Designing an antibody Fv against the calponin-homology domain of nuclear anchorage protein 1

A binder for this site has to cover nonpolar side chains on a helix, including a tryptophan and a leucine, while also satisfying a nearby arginine and the polar groups at the start of the chain. Burying nonpolar surface is generally favorable, but polar groups taken out of water need new partners. The target is the calponin-homology domain of nuclear anchorage protein 1 from Caenorhabditis elegans. The structures and binding effects described here, however plausible, are predictions rather than measurements.

Target sequence: KAQKNTFTRWINFHLEEHSSSGRIEDLFEDIRDGVLLCHLIEVLTGEALAVHKGRVSKRVHHIANLTTALTVLRRRGLELINNNAADIADGNPRIVLGLIWQIILHFQ

Starting Fv: VH: QITLKESGPTLVKPTQTLTLTCTFSGFSGSFSRIAASWIRQPPGKALEWLASIITKRLIMYNPSLKSRLTVTKDTSKNQVVLTMTNMDPVDTATYYCARNDQFYFDYWGQGTLVTVSS VL: DIQMTQSPSSLSTSVGDRVTITCRASQDILSFLAWYQQKPGKAPKLLIYDASTLQSGVASRFSGSGSGTDFTFTISSLQPEDVATYFCQQGYYFPMTFGQGTKLEIK

Computed backbone of the complex, before any changes:
Amino acid sequence: KAQKNTFTRWINFHLEEHSSSGRIEDLFEDIRDGVLLCHLIEVLTGEALAVHKGRVSKRVHHIANLTTALTVLRRRGLELINNNAADIADGNPRIVLGLIWQIILHFQ
Amino acid sequence: QITLKESGPTLVKPTQTLTLTCTFSGFSGSFSRIAASWIRQPPGKALEWLASIITKRLIMYNPSLKSRLTVTKDTSKNQVVLTMTNMDPVDTATYYCARNDQFYFDYWGQGTLVTVSS
Amino acid sequence: DIQMTQSPSSLSTSVGDRVTITCRASQDILSFLAWYQQKPGKAPKLLIYDASTLQSGVASRFSGSGSGTDFTFTISSLQPEDVATYFCQQGYYFPMTFGQGTKLEIK
Repeated sequence: KAQKNTFTRWINFHLEEHSSSGRIEDLFEDIRDGVLLCHLIEVLTGEALAVHKGRVSKRVHHIANLTTALTVLRRRGLELINNNAADIADGNPRIVLGLIWQIILHFQ
Repeated sequence: QITLKESGPTLVKPTQTLTLTCTFSGFSGSFSRIAASWIRQPPGKALEWLASIITKRLIMYNPSLKSRLTVTKDTSKNQVVLTMTNMDPVDTATYYCARNDQFYFDYWGQGTLVTVSS
Repeated sequence: DIQMTQSPSSLSTSVGDRVTITCRASQDILSFLAWYQQKPGKAPKLLIYDASTLQSGVASRFSGSGSGTDFTFTISSLQPEDVATYFCQQGYYFPMTFGQGTKLEIK
């Protein structure tokens, strides 16, 4: 029962409010393209984010989505030390778990 | 300079309910963003994690003890409260509260020894 | 649950000696490993987190290494004030679990 399981339940609870979002089944893989992270932020903030989804499979589009998400979070006051889009796109467990932790603490 | 202090009874009888309070002071920012944990240590034995409370609604309990544990967070009093039901002599331990830095425990209270005996 | 096995269970050595303690996790915990020092009658003190990162205010003679399942804690030159019990702890899985400890003494 890794910490990722708890965070997955928390994220999916919020994603239920998003009319067009999917769900996380494997956190470290499913966050990599940035789509579900952007949808989570849309639910939590009420802002619309420009998301490259659907047939987007290239790393440059994943980085764009993740950069959009991180930009909104930083503007909202999250202290995202050592977070960058490339590490999240790689599915780095420490970086992904740290990011979700900060989101949970901020938005509760 | 954050400090944590456990308070509550030091002696309980078998079957009674234990309630311990952890009071935080000296922290910066909002208490709502502080995650806390309860950890116990039986005399001469290893530490055992009991629970972590991240937010008022996001709490993880040790599965072996989940039916007996309740943890709450009172942001108005800067407190975290542990309730543990149906105490038994094997539950005799020093009970600590700690600040949870997600994976680790960076600040600890002094601990309070709770003895469970007739 | 993830079992954390420390070795040795106790150790007696001289001031100035290099001390090495190992910790083995029953499953891959990546680098989510901490080391704590606990002196008699006191709460544990975090020394090292993320396997190798020194906590602020901790003396540089303490260090840690490893990843996956095998981790090492080192005191480069033992000092009298280092007499304590040392514990590893994994934070990747719930329940979070601790090693049984290594009691360090000076002969």

Binder residues are marked VH or VL for the heavy or light variable domain, and numbering runs sequentially along each chain. At the start, VH surrounds target W101 and reaches toward the end of the domain, while VL meets target K1 to Q3, P93, R94 and L97. Each design is made from, and compared with, the best one so far, called the working design.

The design with VL F94W is predicted to bind more tightly and becomes the working design. Like the phenylalanine, the tryptophan rests against target Q3 and shares a backbone hydrogen bond with target K1, but it also hydrogen bonds to target T6. An indole has an NH donor that a phenyl ring lacks, which plausibly explains the gain.

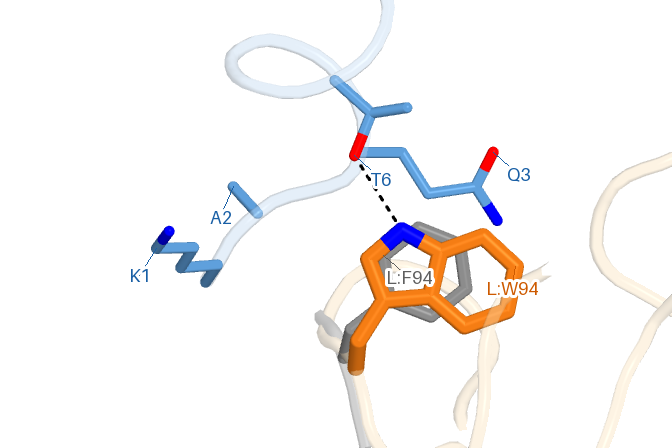
VL F94W, with the old side chain in gray, the new one in orange, and target K1, A2, Q3 and T6 in blue. Dashes in these pictures mark polar contacts in a single prediction; a bond that most other predictions lack is treated as absent in the text.

With VL Y92Q, predicted affinity decreases, so the tyrosine stays. Glutamine preserves the backbone hydrogen bond to target Q3 but gives up the ring's contacts with target A2 and L97. The position appears to contribute nonpolar coverage as well as a backbone interaction.

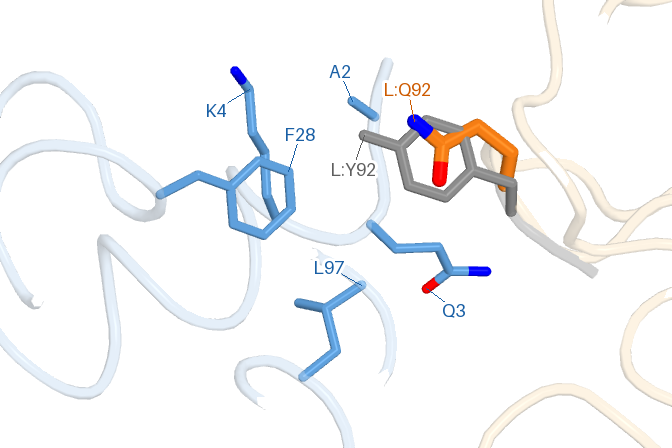
VL Y92Q beside target A2, Q3, F28 and L97.

The pair VH R33L/Q102V ranks about the same and is not adopted. At VH 33, contact shifts from target H106 to L105, while valine at VH 102 lies against target W101 as glutamine does. VL Y92 loses touch with target L97. The replacements may each be neutral, or their effects may cancel.

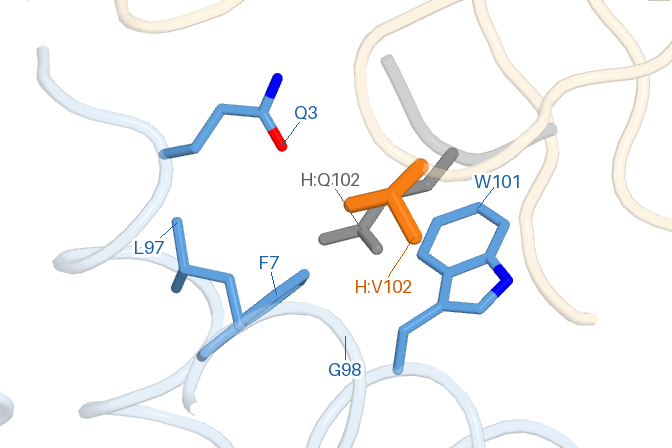
VH Q102V with target L97, G98 and W101.

Combining VH S32R with VL G91R gives a far poorer predicted binder, which is dropped. In the working design, VH S32 has no consistent partner and the backbone of VL G91 hydrogen bonds to target Q3. The new complex cannot be modelled reliably. Crowding where arginine replaces glycine is conceivable, but neither replacement can be singled out.

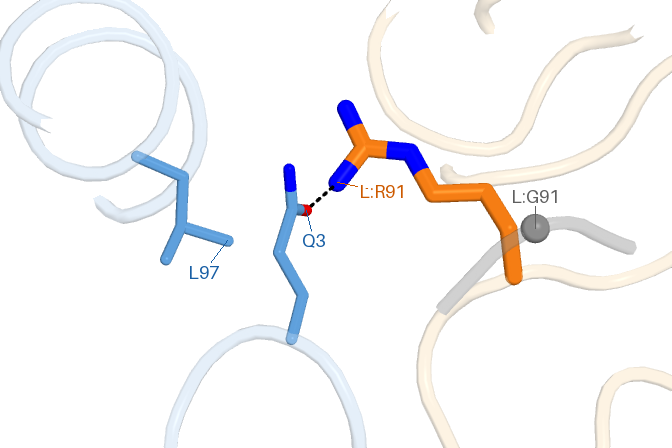
VL G91R with target Q3 and L97.

VL G91S ranks far worse, and the glycine is retained. The backbone hydrogen bond to target Q3 survives, although neighboring VL Y92 loses its contact with target L97. That hardly accounts for so large a drop. The loop may have no room for a side chain here, or may need backbone angles that glycine adopts most easily.

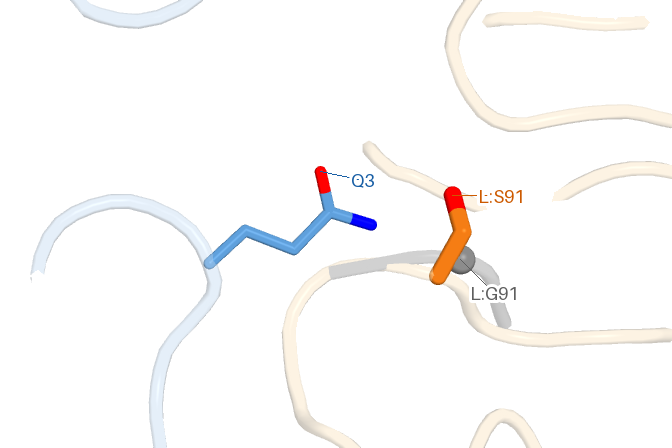
VL G91S next to target Q3.

Predicted affinity increases with VL L30Y/S31N, and both replacements enter the working design. Tyrosine covers target P93 as leucine does, and asparagine, like serine, only grazes target R94. The gains lie elsewhere: VH Q102 hydrogen bonds to target R94, VH F103 settles against that same arginine, and VL Y92 reaches target F28, although VL Y93 leaves target K1. The pair may improve how the surrounding loops sit, but this design does not separate their contributions.

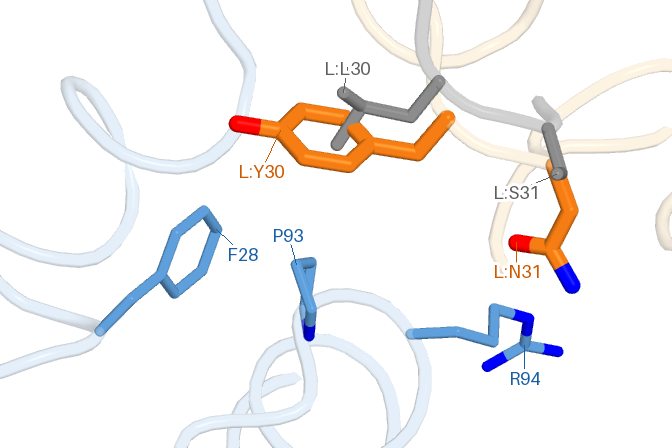
VL L30Y/S31N with target F28, P93 and R94.

VH K56L/F103V is predicted to bind far more weakly and is set aside. Neither residue at VH 56 makes a lasting target contact. VH F103 spans target Q3, F7, R94 and L97, whereas valine meets target W101 instead. VH A35 and N100 also lose that tryptophan, and new contacts to target G98 and R94 do not compensate. Removing the central ring is the likelier cause, though it is not tested alone.

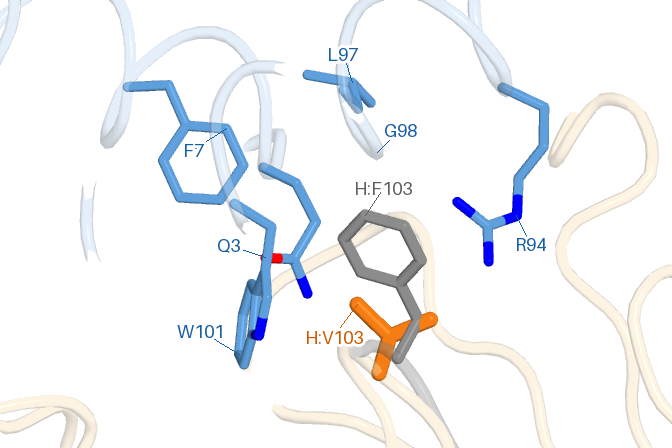
VH F103V among target Q3, F7, R94, L97 and W101.

VL Y92Q, made in the current working design, ranks far worse and is again rejected. The backbone bond to target Q3 persists, but contacts with target A2, F28 and L97 disappear. VH F103 also loses target R94, and VL W94 loses a hydrogen bond that it now makes to target Q3. The penalty may be larger this time because the tyrosine supports more of the interface.

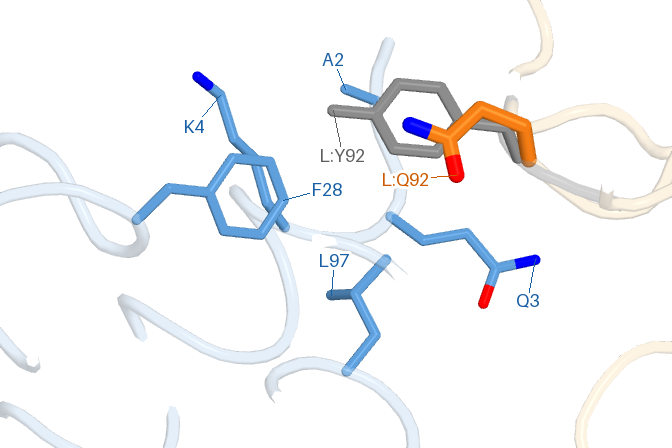
VL Y92Q with target A2, Q3, K4, F28 and L97.

The design carrying VL Y30W/D50S is a poorer predicted binder and is not kept. Tryptophan still covers target P93, but serine only brushes target R94 and cannot replace the aspartate's salt bridge. VH Q102 and F103 lose that arginine too, and VL W94 loses its hydrogen bond to target Q3. The missing negative charge is a reasonable explanation, although the larger ring may contribute.

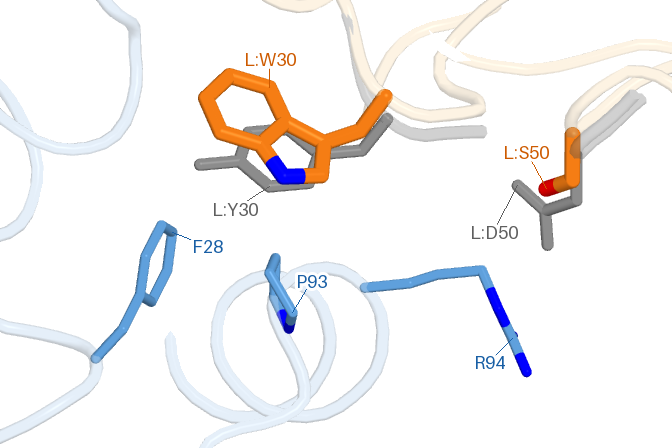
VL Y30W/D50S near target F28, P93 and R94.

VH N100L together with VL N31S leaves predicted affinity about level, so the working design stands. Leucine takes over the asparagine's contact with target W101, serine gives up the faint touch on target R94, and VH F103 loses target F7. A level result for a pair does not establish that either replacement is neutral.

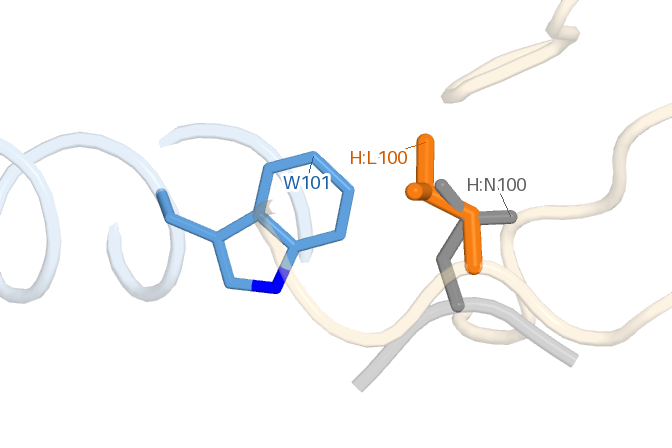
VH N100L beside target W101.

VL Y92W ranks worse, leaving tyrosine in place. The tryptophan keeps the tyrosine's partners and adds target K4, while VL Y93 regains target K1. However, VL Y30 and F32 both lose target P93. The bigger ring seems to gain its contact at the expense of the neighboring loop's fit.

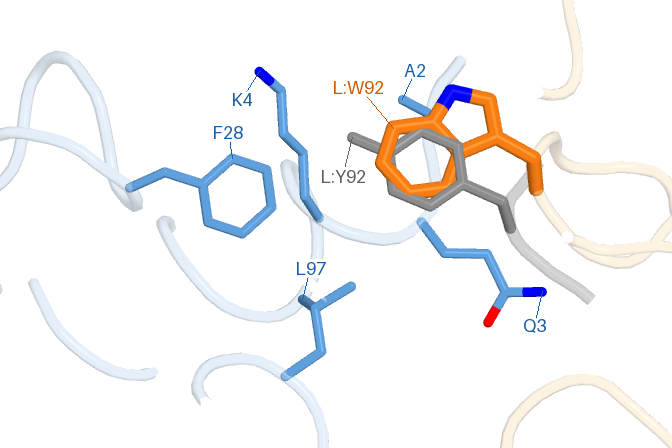
VL Y92W among target A2, Q3, K4, F28 and L97.

When VH R33N accompanies VL Y92W, predicted affinity decreases sharply, and neither is kept. Arginine lies against target H106, whereas the shorter asparagine only skims target L105, H106 and Q108. The tryptophan holds target Q3 and F28 but not A2 or L97. VL Y30 and F32 again lose target P93, and the hydrogen bond from VL W94 to target Q3 goes. Comparison with VL Y92W alone suggests that the asparagine adds to the penalty in this setting.

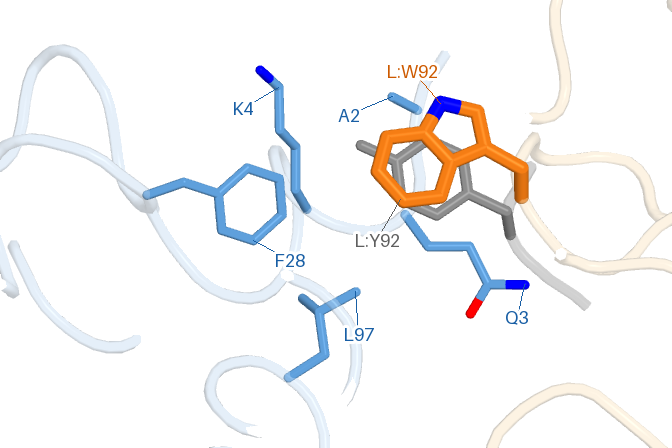
VL Y92W with target A2, Q3, F28 and L97.

VL G91E yields a far poorer predicted binder and is discarded. No dependable binding geometry emerges, so the fate of the backbone bond to target Q3 is unknown. Since designs with a positive, a small neutral and a negative side chain here all fare badly, space or backbone shape is a more likely constraint than charge.

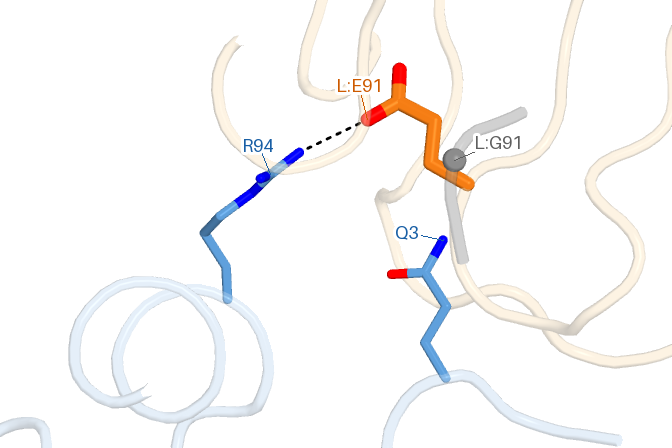
VL G91E with target Q3 and R94.

With VL Y93F, the Fv is predicted to bind more weakly, so the tyrosine remains. Phenylalanine keeps target A2 and adds target K1, yet the hydrogen bonds from the VH S32 backbone to target Q108 and from VL W94 to target Q3 are lost. The local contacts do not explain why the hydroxyl matters.

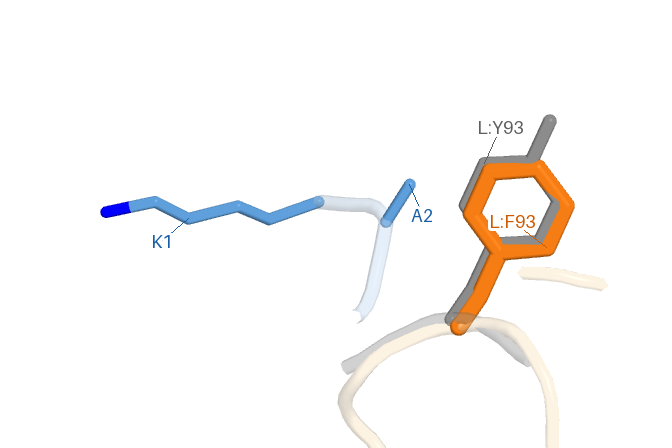
VL Y93F beside target K1 and A2.

Repeating VL G91S in the present working design again ranks far worse, and glycine stays. Its backbone still bonds to target Q3, but VH S32 loses target Q108, VH F103 loses target F7, and VL W94 loses its hydrogen bond to target Q3. Such scattered losses suggest that even a small side chain here shifts how the Fv sits.

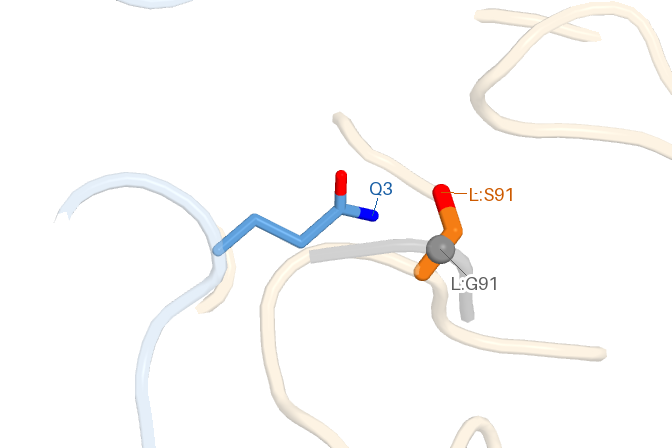
VL G91S and target Q3.

VH L58V combined with VL D50G is predicted to bind much more weakly and is not carried forward. Valine maintains the contact with target I104, but glycine removes the salt bridge to target R94. VH Q102 and F103 also lose that arginine, and VH S32 loses target Q108. New VH contacts with target W101, I104 and L105 do not make up the difference. Both designs lacking VL D50 thus disturb the same network, which implicates the aspartate without isolating it.

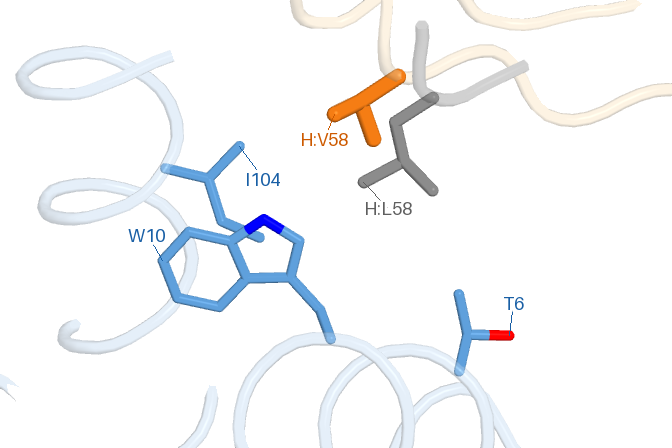
VH L58V with target T6, W10 and I104.

Pairing VH Q102Y with VL F32W ranks far worse, and both original residues stay. The glutamine hydrogen bonds to target R94 and touches target W101, while the phenylalanine lies across target P93, R94 and L97. The altered Fv has no trustworthy placement on the target. Two enlarged side chains might overcrowd the arginine, but there are no contacts to confirm this.

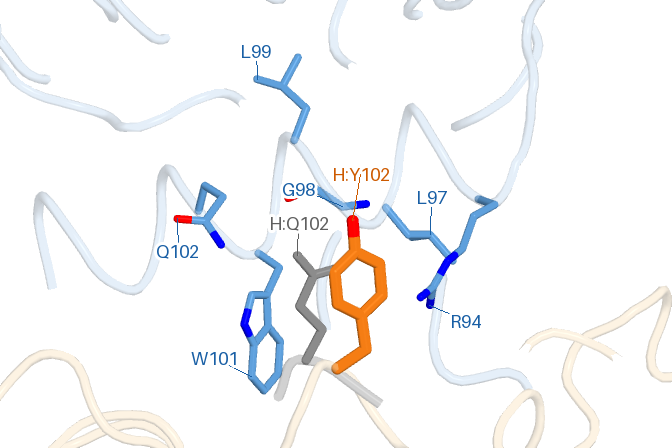
VH Q102Y near target R94, L97, G98 and W101.

VH N100L alone is a better predicted binder and becomes the working design. Both side chains contact target W101, and VH F103 again loses target F7, so no new partner explains the gain. Leucine probably suits the indole surface better than an amide that is costly to remove from water. The earlier level result, which also includes VL N31S, therefore suggests that VL N31 is useful despite its marginal contact.

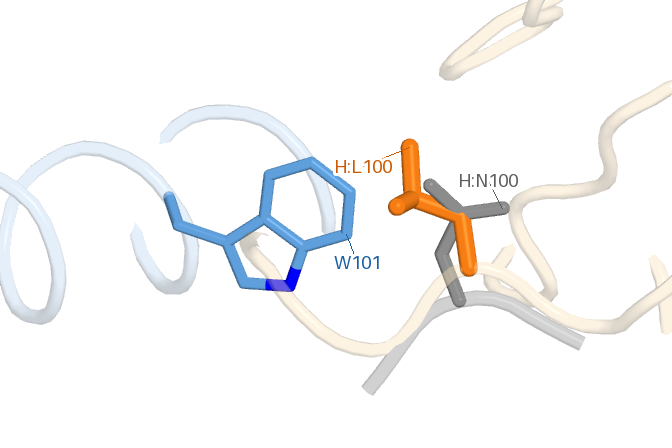
VH N100L with target W101.

This design is the best of the series and ranks far better than the start. It carries VH N100L and VL L30Y/S31N/F94W, and its interface is predicted with confidence.

Final Fv: VH: QITLKESGPTLVKPTQTLTLTCTFSGFSGSFSRIAASWIRQPPGKALEWLASIITKRLIMYNPSLKSRLTVTKDTSKNQVVLTMTNMDPVDTATYYCARLDQFYFDYWGQGTLVTVSS VL: DIQMTQSPSSLSTSVGDRVTITCRASQDIYNFLAWYQQKPGKAPKLLIYDASTLQSGVASRFSGSGSGTDFTFTISSLQPEDVATYFCQQGYYWPMTFGQGTKLEIK

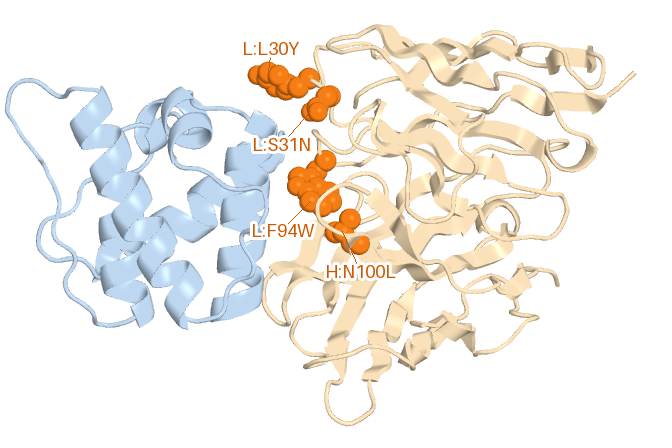
The whole final complex, with the target in pale blue, the binder in pale orange, and side chains that differ from the start as orange spheres.

The predictions favor nonpolar coverage of the target helix, with rings of the appropriate size. Target W101 is met by VH A35, I54 and Q102, with leucine preferred to asparagine at VH 100. Target L97 is covered by VH F103, VL F32 and VL Y92, where tyrosine outranks both glutamine and tryptophan. Beside target P93 and R94, VL Y30 and N31 are favored as a pair.

The favored polar partners are equally specific. Target R94 takes a negative charge at VL 50 and a hydrogen bond from VH Q102. The start of the target chain pairs with the backbone of VL 91, 92 and 94, with tyrosine preferred to phenylalanine at VL 93 and tryptophan at VL 94 reaching target T6. The clearest thing to avoid is a side chain at VL 91. On the less direct evidence of paired replacements, the predictions also disfavor removing the VL D50 charge, shrinking VH F103, or enlarging VH Q102 and VL F32 together.